The starting design is a nanobody modelled against a polymerase nucleotidyl transferase domain-containing protein, with its three CDR loops lying across target helices and strands.

Target: METTDRIYSARAAYAALLESSLKRVVTVLSGLEGIKRISLVGSYARGRADLFTDLDILVVMDTDLSFIDRLRMLYPLLALPVDLDLLCYTPGELERMQDRPFIKHLRREEVVLYETSTS

Starting design: QVQLVESGGGLVRPGGSLRLSCAASGSISSFFYMGWYRQAPGKQRELVARINIFGATNYADSVKGRFTISRDNAKNAVYLQMNSLKPEDTAVYYCNAQEGLFEPVNYWGQGTQVTVSS

This is the structural model for those sequences.
């Protein structure tokens, strides 16, 4: 009884932390030049949360930066109290890789949080 | 705590349009999702459209391109514009408000009947 109540309270507190962190991610990243879409992916995208789950975020943006340099630019913008995994692709990269199993899996689980009206 | 009241349902011919409105008794600006679900007799309630606090929308494949959801935080209202209606769209339509994303609490309206009759 008490142990179950503490697990539910910890889940609720962590869920609030994840939500505030998610709001910060979208607020900060949606202000960047070239942003096309910001999505939640992974287990949280399907509404299954447990303690210590990472935030898995897909960023789609127009950029000439390399894959690694995009992450070097994006990660420092986000000081979060939860673990964050970022993936950042251009629209063209996603189109070219649309048949790859990893990309198909990513798109199947994708919950779009922010999207501009133009691609 | 929040009360949701739907309006705008009715009888319409195939190809016609209806605009559903959902009025909330309080501020909707902090609800992560506002949306519309529908339930036809003998079927499970299904998502039709939802809009999050950032304005991103999600539609069921069967209504994409025909239905448009919008949100007016100043009026504490959410709307569903339904164009090119088909008999398959016949259902009770429910307004939904979701507080939170990771441990959500859902609030529901009483529903409004939409009937598309040929």
């Amino acid at each position: 009884m008490e142990t179950t109540d503490r697990i539910y309270s910890a889940r609720a507190a962590y869920a609030a932390l994840l939500e505030s962190s998610l709001k910060r991610v979208v607020t900060v990243l949606s202000g960047l030049e070239g942003i096309k879409r910001i999505s939640l992916v992974g287990s949280y995208a399907r509404g299954r949360a447990d303690l210590f789950t990472d935030l898995d975020i897909l960023v789609v943006m127009d950029t000439d930066l390399s894959f690694i340099d995009r992450l070097r630019m994006l990660y420092p913008l986000l000081a979060l109290p939860v673990d964050l995994d970022l993936l950042c692709y251009t629209p063209g990269e996603l189109e070219r890789m649309q048949d790859r199993p990893f990309i198909k899996h990513l798109r199947r689980e994708e919950v779009v949080l922010y999207e501009t009206s133009t691609s | 705590q929040v009360q949701l009241v739907e309006s705008g349902g009715g009888l319409v011919r195939p190809g016609g349009s209806l605009r559903l409105s959902c009025a909330a008794s309080g501020s909707i600006s902090s609800f992560f999702y506002m949306g519309w679900y529908r339930q036809a007799p003998g079927k499970q309630r299904e998502l039709v459209a939802r809009i999050n606090i950032f304005g991103a929308t999600n539609y069921a494949d069967s209504v994409k391109g025909r239905f448009t959801i919008s949100r007016d935080n100043a009026k504490n209202a959410v709307y569903l514009q339904m164009n090119s209606l088909k008999p398959e769209d016949t259902a009770v339509y429910y307004c939904n408000a979701q507080e939170g994303l990771f441990e959500p609490v859902n609030y529901w309206g009483q529903g409004t009947q939409v009937t598309v009759s040929s």

Numbering runs sequentially along each chain, without an antibody numbering scheme. Every structure and every verdict on binding here comes from computation rather than measurement.

In CDR1, binder F32 rests on target L22 and L113. In CDR2, N52 hydrogen-bonds to the backbone of target L113, A56 touches V112 and L113, I53 meets K23, and F54 covers K23 and V26. In CDR3, the L101 backbone hydrogen-bonds to target E19, while E103 touches A15 and forms a salt bridge with R11. Between them, binder F102 nestles among target A15, L18, E19, L22, L40, Y44 and L55.

Each trial makes swaps in the parent sequence, the best design so far, and is compared with it.

## Trial 1

What does N52→K + A56→V do in CDR2?

Prediction: The pair is computed to be strongly unfavorable, with no reliable placement on the target. Binder N52 and A56 both meet the strand at target L113. Lysine may lose the backbone hydrogen bond and valine may crowd the strand, but their effects cannot be separated. The parent sequence stays.

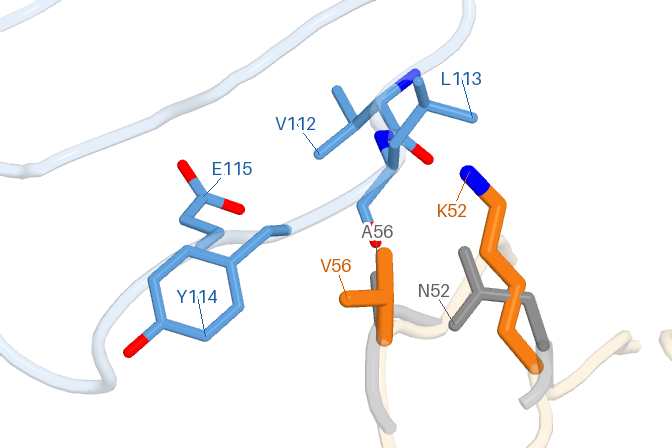
N52→K + A56→V laid onto the parent's pose near target V112, L113 and Y114, with old side chains gray, new ones orange and target residues blue. Only one of the repeated predictions is pictured each time, with dashes for its possible hydrogen bonds; only those that persist from model to model count as bonds in the text.

## Trial 2

How does A56→S + F102→L fare?

Prediction: A much weaker binder is expected, and no trustworthy pose emerges. Serine adds polarity against target V112 and L113, while leucine offers less surface to the largely hydrophobic pocket around L18, L22 and Y44. Either could be responsible, and neither is kept.

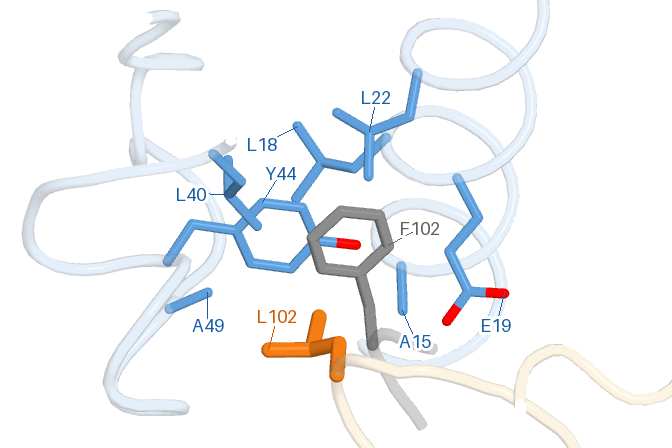
F102→L near target L18, L22, L40 and Y44.

## Trial 3

What follows from F102→E + E103→P in CDR3?

Prediction: These swaps are computed to be highly unfavorable and leave the docking uncertain. Glutamate brings charge to a position surrounded by target leucines and E19. Proline cannot form the salt bridge to target R11 and restricts the loop. The cost may come from either, and both are dropped.

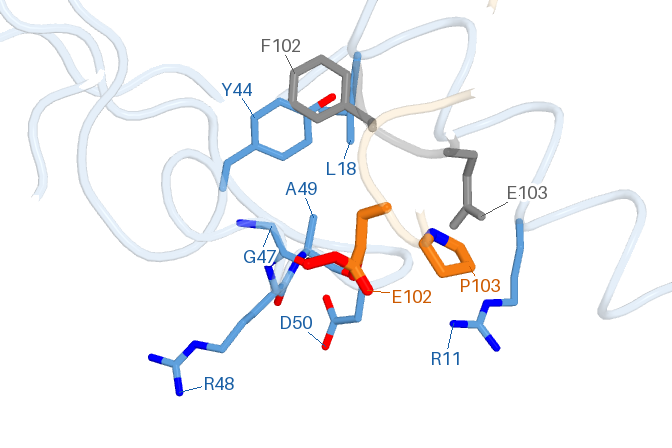
F102→E + E103→P near target R11, L18 and Y44.

## Trial 4

How does G100→Y + L101→F affect binding?

Prediction: This variant is expected to be a stronger binder and becomes the parent sequence. Where binder G100 only grazed target E19, Y100 lies against it. F101 keeps the backbone hydrogen bond to E19 and adds packing on target L22, L40 and V111.

Binder F102 gains its own backbone bond to E19 but loses target L55, and binder F32 loses L113. The added aromatic packing plausibly outweighs these losses, though the credit belongs to the pair.

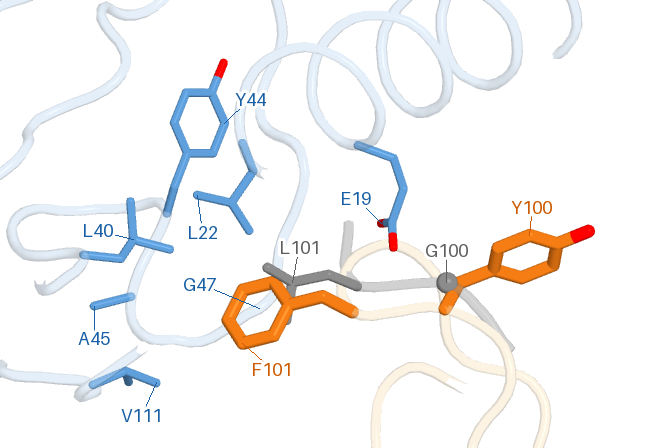
G100→Y + L101→F near target E19, L22, L40 and V111.

## Trial 5

What happens with F102→T + E103→P?

Prediction: The combination is computed to be very unfavorable, with no dependable pose, and is discarded. Threonine probably cannot span the pocket from target A15 to Y44 as phenylalanine does. Proline also removes the pairing with target R11, so neither swap can be singled out.

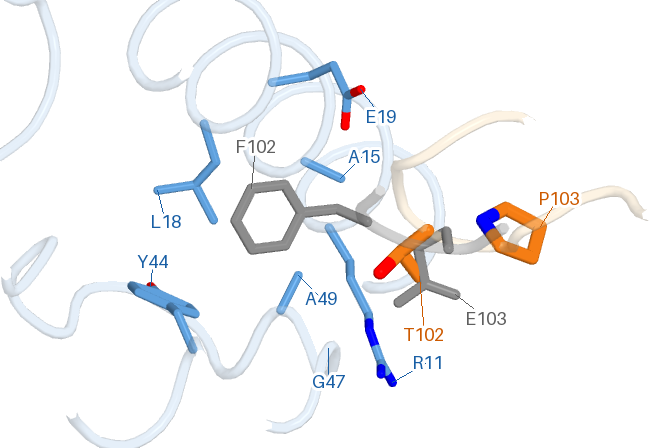
F102→T + E103→P laid onto the parent's pose near target R11, A15, L18 and Y44.

## Trial 6

What is the effect of E103→R?

Prediction: Arginine is expected to give a far weaker binder, so E103 stays. The glutamate packs on target R11 and A15 and pairs with the charge of R11. The variant docks differently, with binder R103 hydrogen-bonded to the backbone of target E115. Repulsion from R11 may disfavor the original pose.

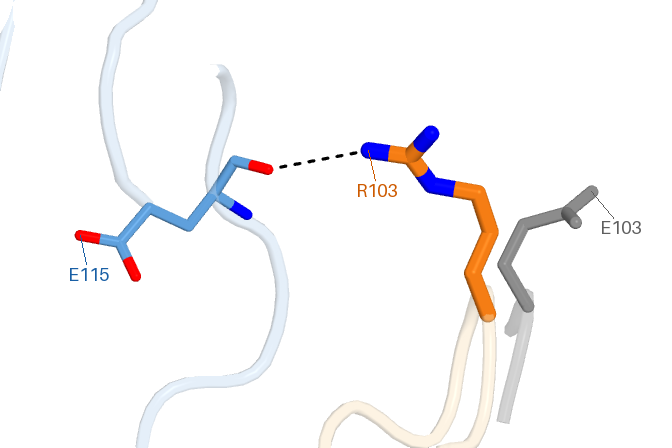
E103→R near target E115, with the old binder laid onto the new pose.

## Trial 7

How does F102→S fare?

Prediction: The swap is computed to be sharply unfavorable and is set aside. The pose changes, and binder S102 merely brushes target L113 and Y114. Gone are the packing on A15, L18, E19, L22 and Y44 and the backbone bond to E19. This single swap suggests that the ring helps anchor CDR3.

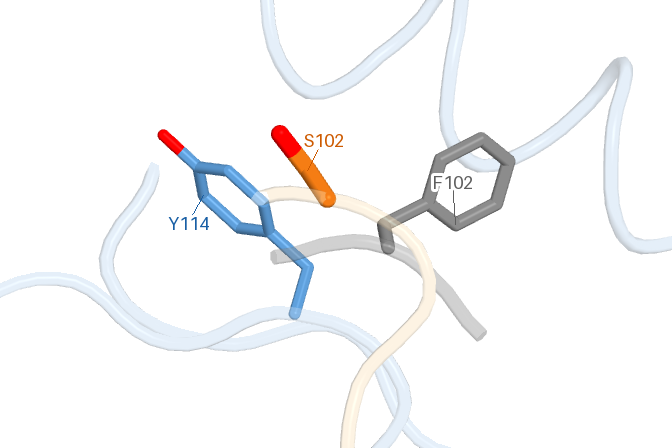
F102→S near target Y114, with the old binder laid onto the new pose.

## Trial 8

What does F101→Y do?

Prediction: A much weaker binder is expected, with no credible docking, so F101 remains. Its ring lies against target L22, L40 and V111. Tyrosine adds only a hydroxyl, but this nonpolar patch may offer it neither room nor a hydrogen-bond partner.

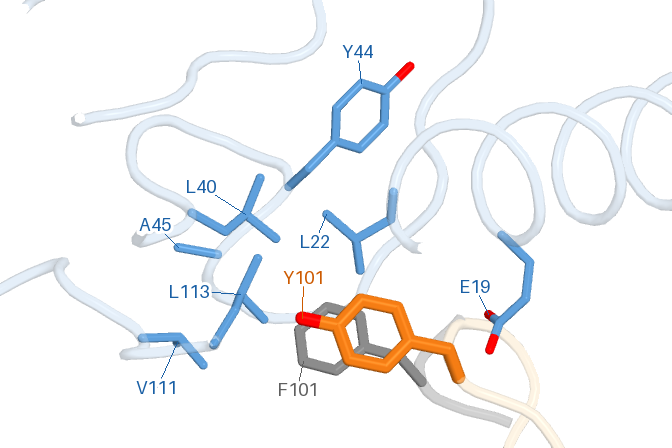
F101→Y laid onto the parent's pose near target L22, L40 and V111.

## Trial 9

What follows from N52→I?

Prediction: Isoleucine is computed to be strongly unfavorable and is not adopted. Binder I52 packs on target L113, and binder A56 picks up contact there too, but the side-chain hydrogen bond to the L113 backbone disappears. Nonpolar contact seems a poor substitute for satisfying this strand's backbone.

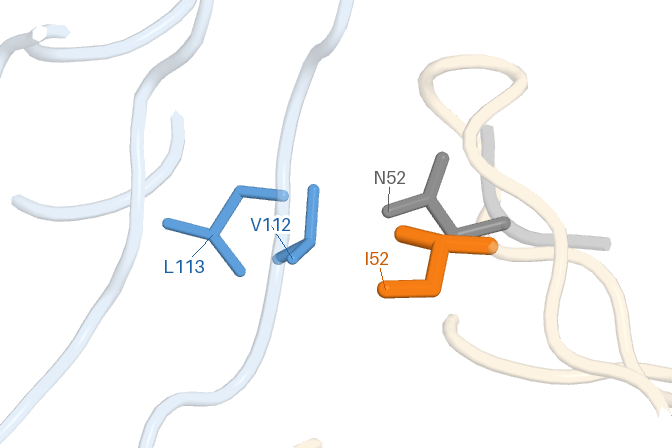
N52→I near target V112 and L113.

## Trial 10

How does E103→K affect binding?

Prediction: This variant is expected to bind far more weakly, and its placement is unresolved. Lysine replaces the salt-bridge partner of target R11 with a like charge. Together with the arginine result, this suggests that positive charge is unwelcome here. The parent sequence is unchanged.

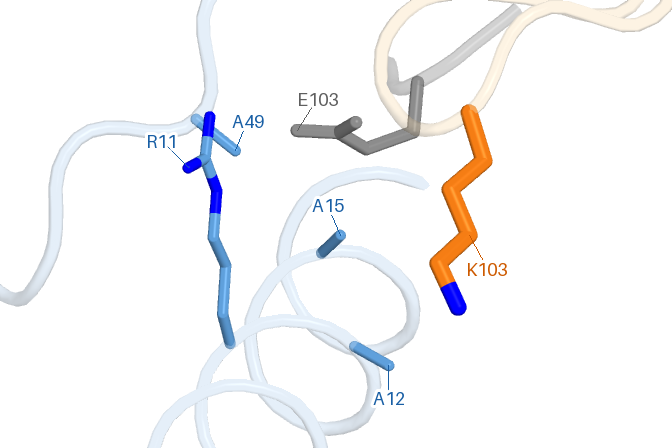
E103→K laid onto the parent's pose near target R11, A12 and A15.

## Trial 11

What happens with A56→P?

Prediction: Proline is computed to be highly unfavorable, so alanine stays. Binder A56 touches target V112, whereas P56 also reaches L113 and Y114. Meanwhile, the hydrogen bond from binder N52 moves from the L113 backbone to that of V112. The rigid ring may misalign CDR2 with the strand despite the broader contact.

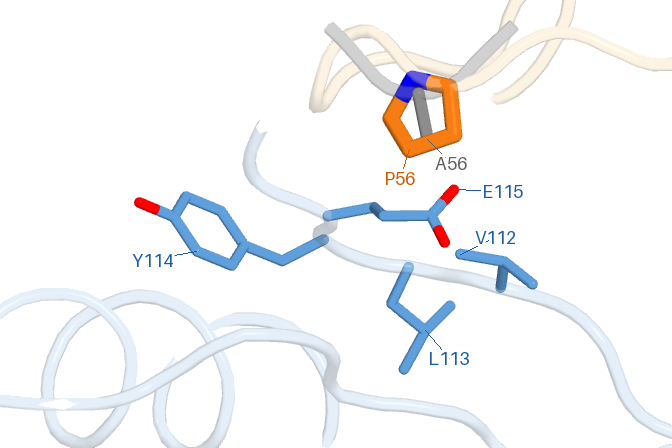
A56→P near target V112, L113 and Y114.

## Trial 12

What is the effect of F32→Y in CDR1?

Prediction: Tyrosine is expected to make a much weaker binder and is not retained. Binder F32 rests on target L22, but the variant has no reliable pose. Burying a hydroxyl beside leucine could be costly, although the contacts alone do not explain so large a drop.

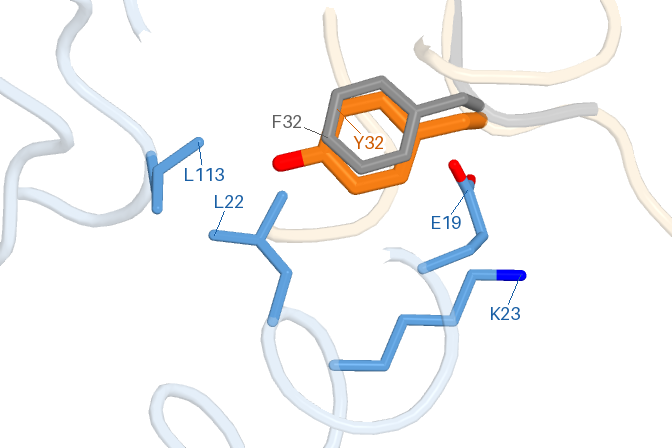
F32→Y laid onto the parent's pose near target L22, K23 and L113.

## Trial 13

How does N52→L fare?

Prediction: Leucine is computed to be very unfavorable, with no convincing pose, and N52 remains. Though similar in size to asparagine, its side chain cannot hydrogen-bond to the backbone of target L113. As with isoleucine, the missing amide is the likely cause.

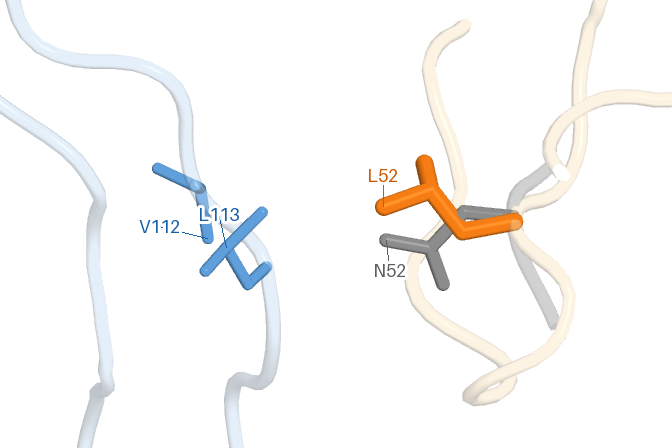
N52→L near target V112 and L113.

## Trial 14

What does E103→L do?

Prediction: The swap is computed to be favorable and joins the parent sequence. Binder L103 gives up the salt bridge and packing with target R11, keeps A15 and adds A12. The salt bridge therefore appears dispensable. Leucine probably suits the small nonpolar patch these helix alanines form, without bringing positive charge near R11.

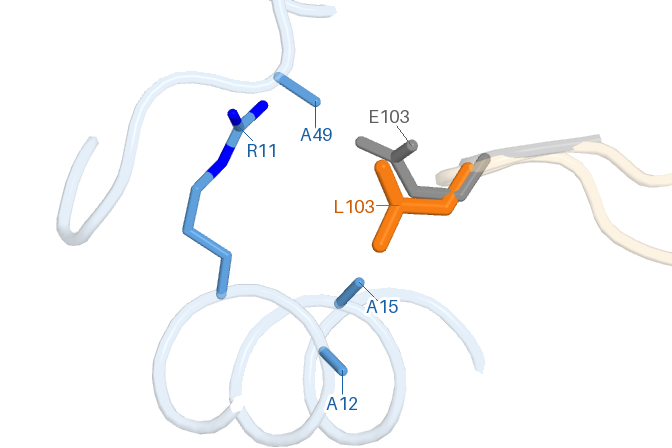
E103→L near target R11, A12 and A15.

## Trial 15

What follows from F54→W in CDR2?

Prediction: A stronger binder is expected, and W54 is carried forward. Like phenylalanine, it packs on target K23 and V26, but it also reaches L113. Binder A56 packs on target V112, while binder F101 loses L22. The larger ring may help by spanning the target's helix and strand.

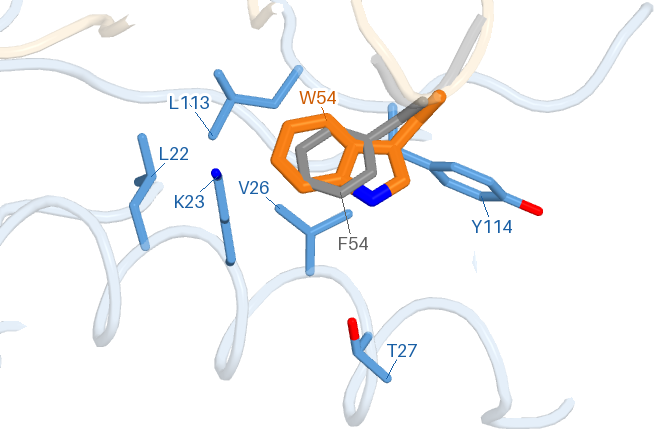
F54→W near target K23, V26 and L113.

## Trial 16

How does F101→W affect binding?

Prediction: Tryptophan here is computed to be strongly unfavorable, leaving no dependable pose, and F101 stays. The phenylalanine fits against target L40 and V111 while its backbone bonds to E19. Tyrosine and tryptophan both add size and a polar group, which this site seems unable to accommodate.

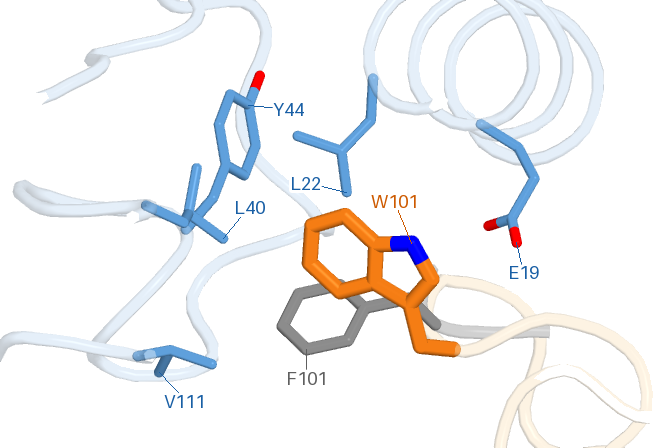
F101→W laid onto the parent's pose near target E19, L40 and V111.

## The resulting design

The best design comes from trial 15 and carries F54→W + G100→Y + L101→F + E103→L. It is expected to be a far stronger binder than the starting design, and its interface is modelled with confidence.

Final design: QVQLVESGGGLVRPGGSLRLSCAASGSISSFFYMGWYRQAPGKQRELVARINIWGATNYADSVKGRFTISRDNAKNAVYLQMNSLKPEDTAVYYCNAQEYFFLPVNYWGQGTQVTVSS

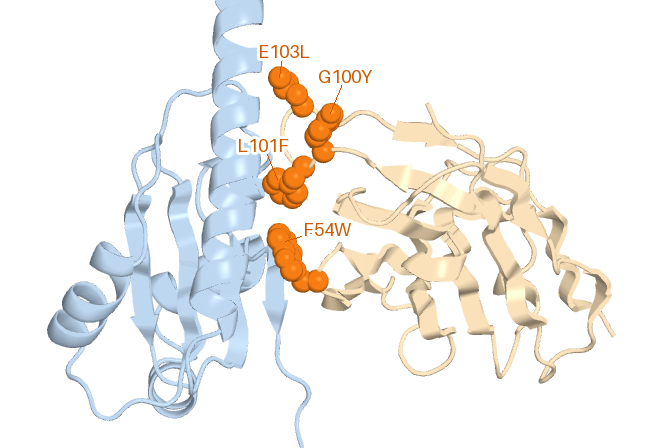
The whole final complex, with the target pale blue, the binder pale orange and side chains that differ from the start as orange spheres.

## What this target wants

The predictions favor a largely hydrophobic CDR3 held by backbone hydrogen bonds from binder 101 and 102 to target E19. Phenylalanine at 102 fills the pocket of target A15, L18, E19, L22, Y44 and A49. Phenylalanine at 101 covers target L40 and V111 and is favored together with tyrosine at 100, which rests on E19. Leucine at 103 suits target A12 and A15.

In CDR2, they favor asparagine at 52 for the target's L113 backbone, small alanine at 56 beside the strand, and tryptophan at 54 across K23, V26 and L113. Binder I53, never varied, rests on target K23, and F32 in CDR1 covers L22.

The predictions disfavor positive charge at binder 103, serine at 102, tyrosine or tryptophan at 101, tyrosine at 32, aliphatic replacements for N52, and proline at 56.